# Changing a nanobody against a Flavobacterium DUF3575 protein

The target is a DUF3575 domain-containing protein from Flavobacterium.

Target sequence: MKPMVHEHPKTFKRVSKMLLFVALFAFQFGHSQEGSDTPAMLAGKNEVRVDLLTLALRTELNLTYEHFLNKDWSVGVFGGYADSQKLNDDFDSGYRNNVPKYEVNPFVRYNLSKSQTSFYFAEAFVSANGGDFKETVRLVDDSGNGYYVNEKSSYSDFGVGAALGYKLYIKEKFGIELLVGFGRNLFNTDKSPDTLSRVGLSLGYRF

Starting nanobody, numbered sequentially along the chain: DVQLQASGGGSVQAGGSLRLSCVASQNILLFLNLGWYRQVPGSQRERVALILDDFTTYAGSVEGRFTISRDNAKNSIYLQMNNLKPEDSAVYYCRALGFFDYWGQGTQVTVSS

All structures and binding effects here come from computation, not from experiment.

## Trial 1: L29->Y

Problem: The binder's L29, in CDR1, only grazes the target's K71. What does L29->Y do?

Solution: Predicted binding is stronger, and this design becomes the current lead. Y29 packs against K71, and the binder's D53 gains a salt bridge to the same lysine. The broad ring probably supports the lysine's long side chain, helping to position its charge.

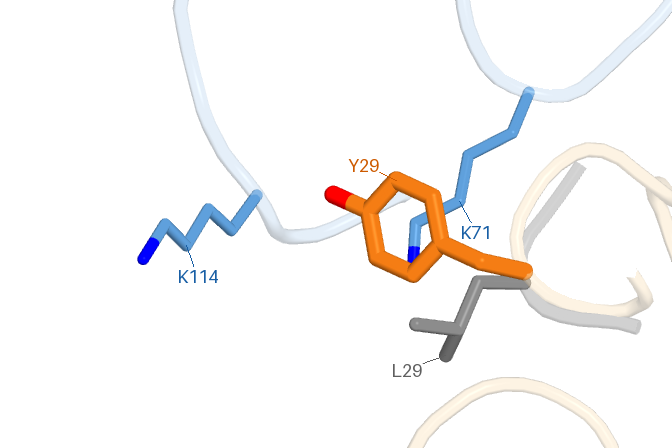
L29->Y beside target K71 and K114, with the old side chain gray, the new one orange and target residues blue. Only one of the repeated predictions is pictured each time, with dashes for its possible hydrogen bonds; the description keeps to bonds found in a majority of the models.

## Trial 2: D53->Y

Problem: Besides its salt bridge to target K71, the binder's D53 in CDR2 packs against target Q116 and hydrogen-bonds to its backbone and side chain. How does D53->Y fare?

Solution: The modelled interaction gets much weaker, and the current lead stays. No reliable pose emerges. Tyrosine lacks the compact, negatively charged group that probably ties these two target loops to the binder.

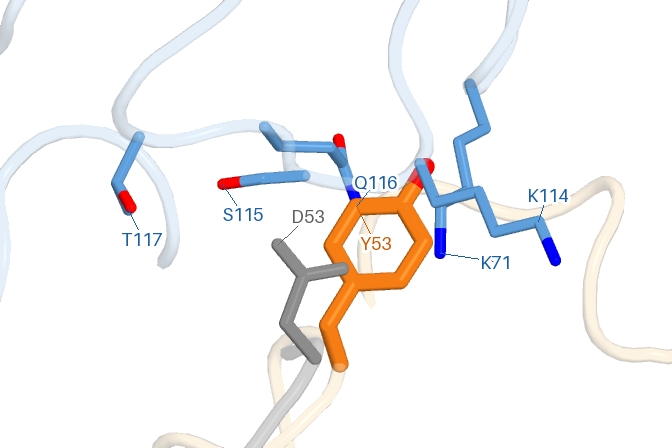
D53->Y laid onto the earlier pose, near target K71 and Q116.

## Trial 3: L32->I

Problem: In CDR1, the binder's L32 rests against target K45, F68 and N70, while its backbone hydrogen-bonds to target Q116. What follows from L32->I?

Solution: The variant is far inferior by the score and is dropped. I32 keeps the same contacts, while the binder's D53 trades one hydrogen bond to Q116 for one to target S115. These small differences do not explain so large a loss.

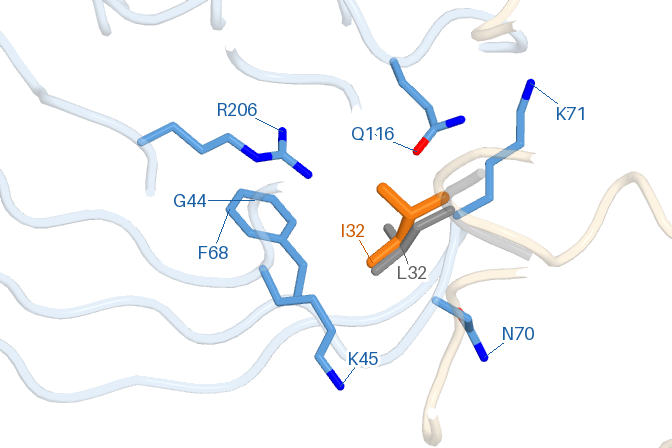
L32->I among target K45, F68, N70 and Q116.

## Trial 4: I51->N

Problem: The binder's I51, in CDR2, just brushes target L42. What is the effect of I51->N?

Solution: The change is predicted to be very harmful and is not kept. The binder cannot be placed with confidence. With so little direct contact to lose, the likelier explanation is that a hydrophobic residue here supports the shape of CDR2.

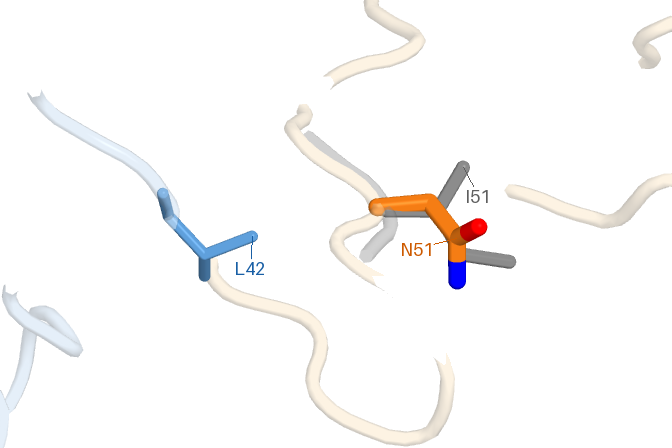
I51->N laid onto the earlier pose, near target L42.

## Trial 5: Y29->D, D53->G and G98->S

Problem: The binder's Y29 packs against target K71, its D53 bonds to target K71 and Q116, and its G98 in CDR3 makes a backbone hydrogen bond to target K45. What happens with Y29->D, D53->G and G98->S together?

Solution: Predicted binding is much weaker, so the current lead stands. The pose is uncertain. Both side chains that held K71 are replaced, a plausible cause, but this trial cannot divide the loss among the changes.

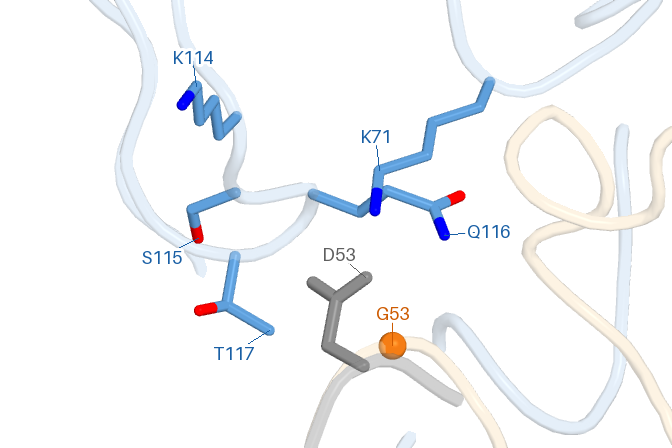
D53->G laid onto the earlier pose, near target K71 and Q116.

## Trial 6: L97->T

Problem: The binder's L97, in CDR3, lies against target K45. How does the smaller, more polar side chain of L97->T compare?

Solution: The modelled interaction gets weaker, and leucine stays. T97 still packs against K45, and the binder's D101 gains a salt bridge to it, but the binder's L52 loses contact with target M41. Leucine may cover the lysine's hydrocarbon stem better, and the added charge pair evidently does not compensate.

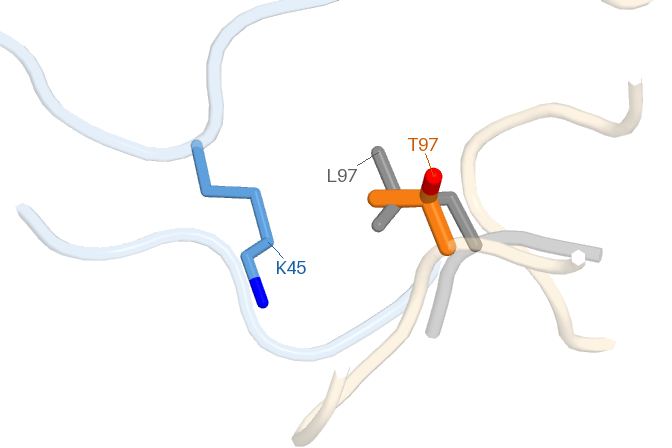
L97->T beside target K45.

## Trial 7: L30->H

Problem: The binder's L30, in CDR1, meets target K71 through a hydrogen bond between their backbones. What does L30->H bring?

Solution: This variant is superior by the score and becomes the current lead, carrying Y29 and H30. H30 keeps the backbone bond and also packs against and hydrogen-bonds to target D72. Histidine can donate a hydrogen bond to an acidic neighbor, as leucine's side chain cannot. That probably outweighs the loss of a backbone bond from the binder's F99 to target K45.

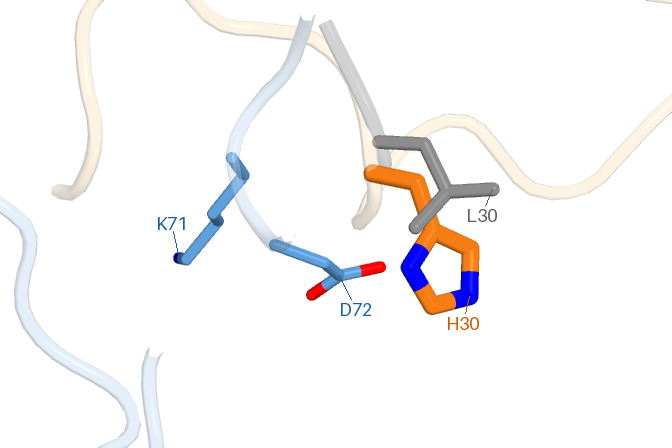
L30->H beside target K71 and D72.

## Trial 8: D53->P

Problem: The binder's D53 still links target K71 and Q116. What comes of D53->P?

Solution: Predicted binding is far weaker, and the current lead is retained. No dependable pose is found. Like tyrosine, proline cannot form the salt bridge, and its ring may also distort the CDR2 turn.

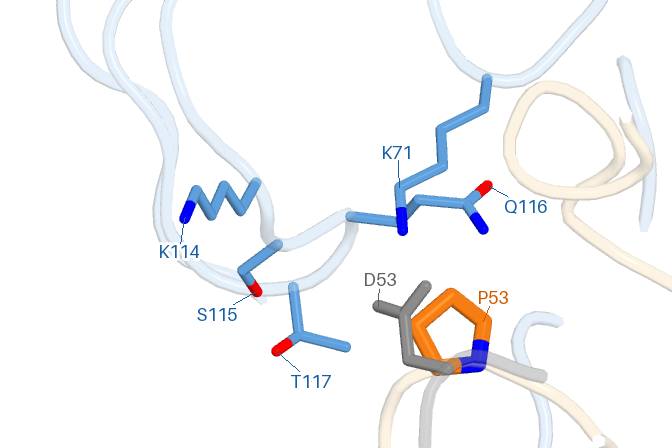
D53->P laid onto the earlier pose, near target K71 and Q116.

## Trial 9: T56->N

Problem: The binder's T56, in CDR2, has no lasting contact with the target. How does T56->N turn out?

Solution: The change is predicted to be harmful and is set aside. N56 makes no lasting contact either, so the interface offers no explanation. An effect on the loop's own shape is possible.

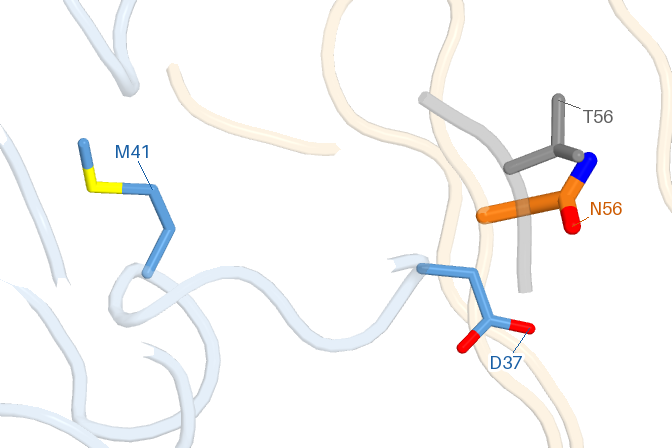
T56->N with target D37 and M41.

## Trial 10: L50->P, L97->I and G98->L

Problem: The binder's L50 has no consistent target contact, while its L97 packs against target K45 and its G98 backbone bonds to that lysine. What results from L50->P, L97->I and G98->L?

Solution: By the score the combination is far inferior, and it is discarded. Its placement is unreliable. Proline could disrupt the strand entering CDR2, or leucine could crowd the space that glycine leaves open, but neither change is tested alone.

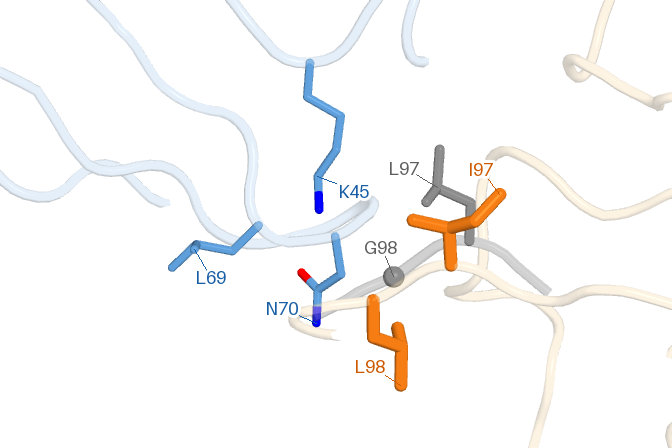
G98->L and L97->I laid onto the earlier pose, near target K45, L69 and N70.

## Trial 11: D53->G

Problem: The binder's D53 pairs with target K71 and hydrogen-bonds to target Q116. What does D53->G do by itself?

Solution: The modelled interaction gets much weaker, so aspartate stays. Again there is no trustworthy pose. Large, rigid and minimal replacements all fare badly, which points to the missing carboxylate as the shared cause. This change alone could account for the loss in trial 5.

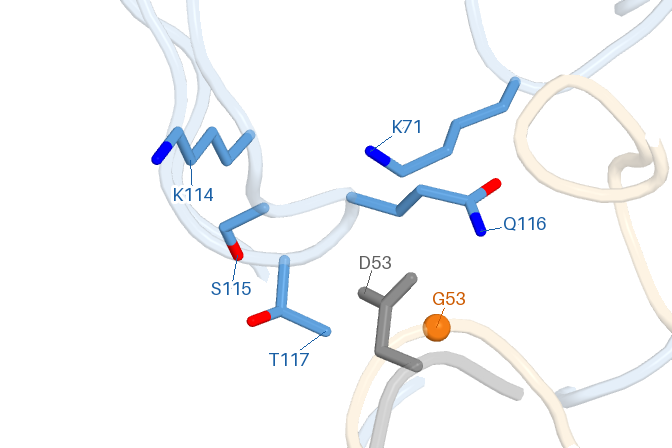
D53->G near target K71, S115 and Q116.

## Trial 12: L32->V

Problem: The binder's L32 packs against target K45, F68 and N70, with a backbone bond to target Q116. How does L32->V compare?

Solution: It is predicted to be very harmful, leaving the current lead in place. The model settles on no convincing pose. Valine is one carbon shorter and may not reach far enough to fill this hollow.

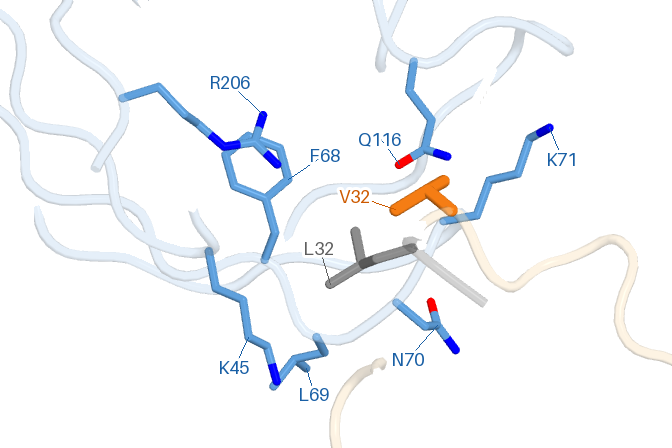
L32->V laid onto the earlier pose, among target K45, F68 and N70.

## Trial 13: F31->V, I51->V and L52->T

Problem: The binder's F31 skims target K71 and Q116, its I51 now has no regular contact, and its L52 packs against target L42 and Q116. What do F31->V, I51->V and L52->T do together?

Solution: Predicted binding is weaker, and none is kept. V31 and V51 stay marginal, while T52 touches L42 but no longer Q116. The pose shifts, and the binder's D53 loses its hold on Q116. New bonds from the binder's Y29 backbone to K71 and from its D54 to target S115 apparently cannot make up for that. No single change can be blamed.

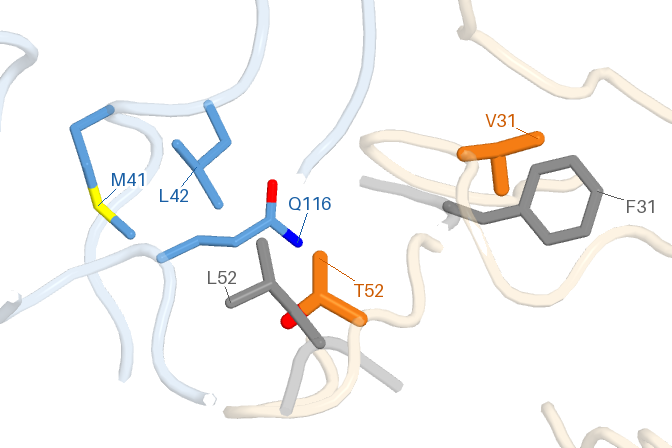
L52->T and F31->V with target M41, L42 and Q116.

## Trial 14: I51->N

Problem: In the current lead, which now has H30, the binder's I51 makes no sustained target contact. How does I51->N fare in this setting?

Solution: The variant is inferior by the score and is dropped, though the loss is smaller than in trial 4. N51 stays clear of the target. The binder's N33 and L50 gain contacts with target A43, and its D54 bonds to target S115, but D53 loses its packing on target Q116 and its bond to that backbone. This again suggests that I51 helps position CDR2.

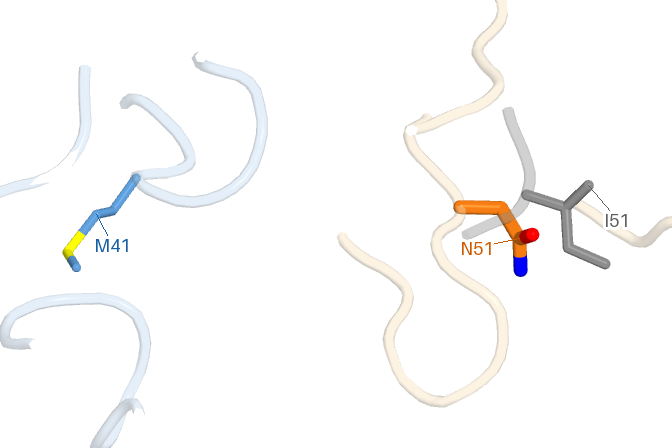
I51->N with target M41.

## Trial 15: L50->Y, L52->F and F99->Q

Problem: The binder's L50 has no stable contact, its L52 lies against target L42 and Q116, and its F99 packs on target L69 with a bond between their backbones. What follows from L50->Y, L52->F and F99->Q?

Solution: The modelled interaction gets far weaker, and the current lead holds. No pose is well defined. The new rings may crowd CDR2, and glutamine may suit the hydrophobic L69 poorly, but these effects cannot be separated.

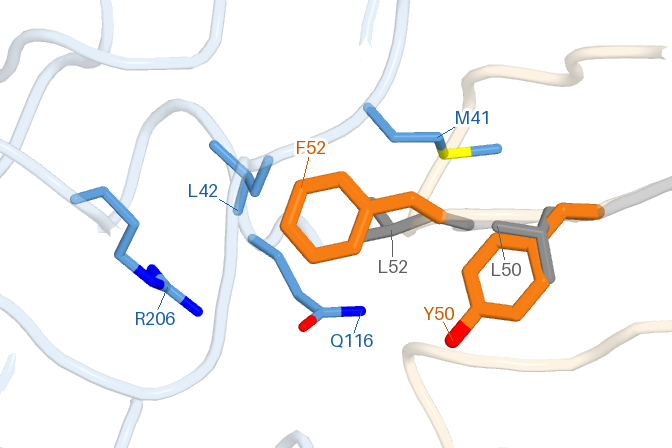
L52->F and L50->Y laid onto the earlier pose, near target M41, L42 and Q116.

## Trial 16: Y29->D, H30->N and F99->I

Problem: The binder's Y29 and H30 engage target K71, H30 also bonds to target D72, and the binder's F99 contacts target L69. What is the result of Y29->D, H30->N and F99->I?

Solution: Together they are predicted to be very harmful and are rejected. I99 preserves the L69 contacts, and the binder's L50 reaches target A43. However, D29 only grazes K71, and N30 only grazes K71 and target N70. The loosened CDR1 is the likeliest cause, although no change is isolated.

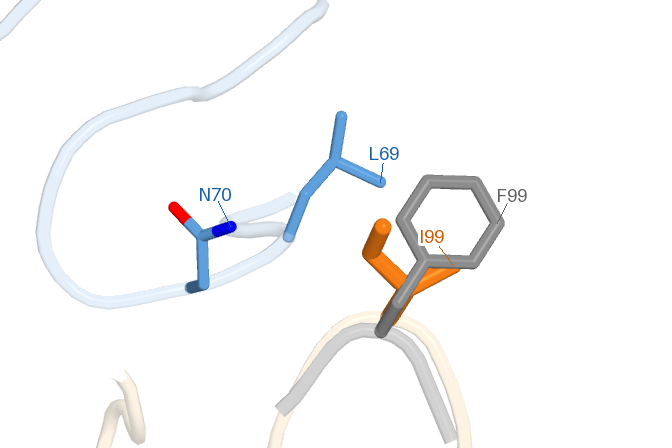
F99->I beside target L69 and N70.

## Trial 17: L32->I, F55->H and D101->S

Problem: The binder's L32 contacts target K45, F68, N70 and Q116, its F55 lightly touches target T117, and its D101 has no persistent contact. How do L32->I, F55->H and D101->S fare together?

Solution: Predicted binding is stronger, and all three enter the current lead. Each new residue has much the same contacts as the old, while the binder's F99 regains its backbone bond to K45. That bond may contribute, but no one change earns the credit. L32->I alone was very unfavorable in trial 3, before H30 arrived, so its effect may depend on the other residues present.

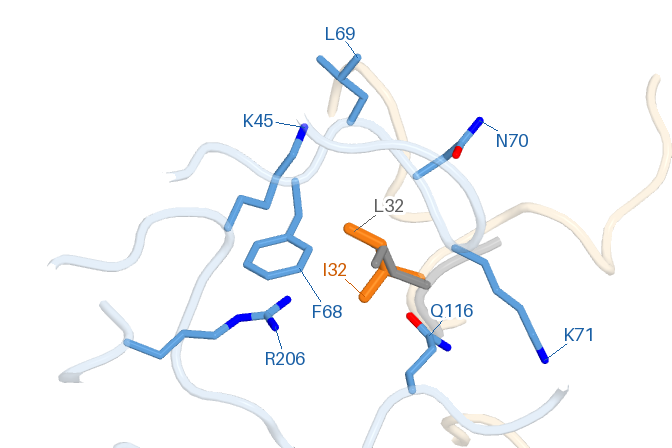
L32->I among target K45, F68, N70 and Q116.

## The final design

The best design overall comes from trial 17: DVQLQASGGGSVQAGGSLRLSCVASQNIYHFINLGWYRQVPGSQRERVALILDDHTTYAGSVEGRFTISRDNAKNSIYLQMNNLKPEDSAVYYCRALGFFSYWGQGTQVTVSS

It carries L29->Y, L30->H, L32->I, F55->H and D101->S. It is far superior to the starting nanobody by the score, and its interface is modelled with confidence.

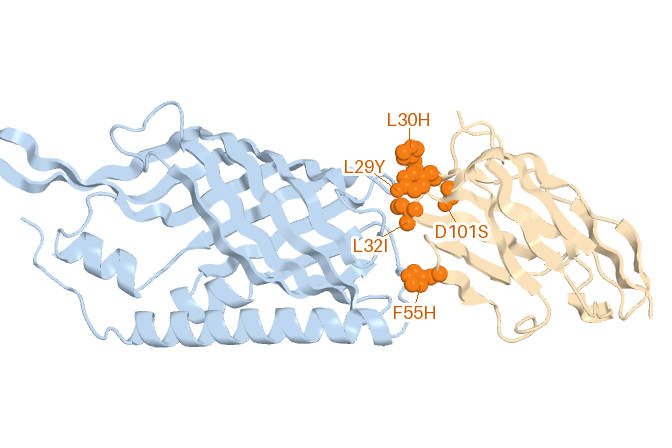
The whole final complex, with the target pale blue, the binder pale orange and side chains that differ from the start as orange spheres.

## What this target wants from a binder

The predictions favor a binder that grips target K71 and Q116 together. Aspartate at binder position 53 reaches both, and tyrosine, proline and glycine are all very poor substitutes. In CDR1, tyrosine at 29 packs against K71, and histidine at 30 offers a hydrogen bond to target D72.

The modelled interface also rests on hydrophobic side chains. Binder position 32 takes leucine, or isoleucine in the final combination, against target K45, F68 and N70. The binder's L52 covers target L42 and Q116, its L97 lies along K45, and its F99 meets target L69. The backbones of binder G98 and F99 add hydrogen bonds to K45 and L69.

The predictions argue against valine at binder position 32, threonine at 97, and asparagine at 51 or 56, even though those last two positions make little or no direct contact. They also disfavor variants that gain contacts with target S115 or A43 while loosening the hold on Q116.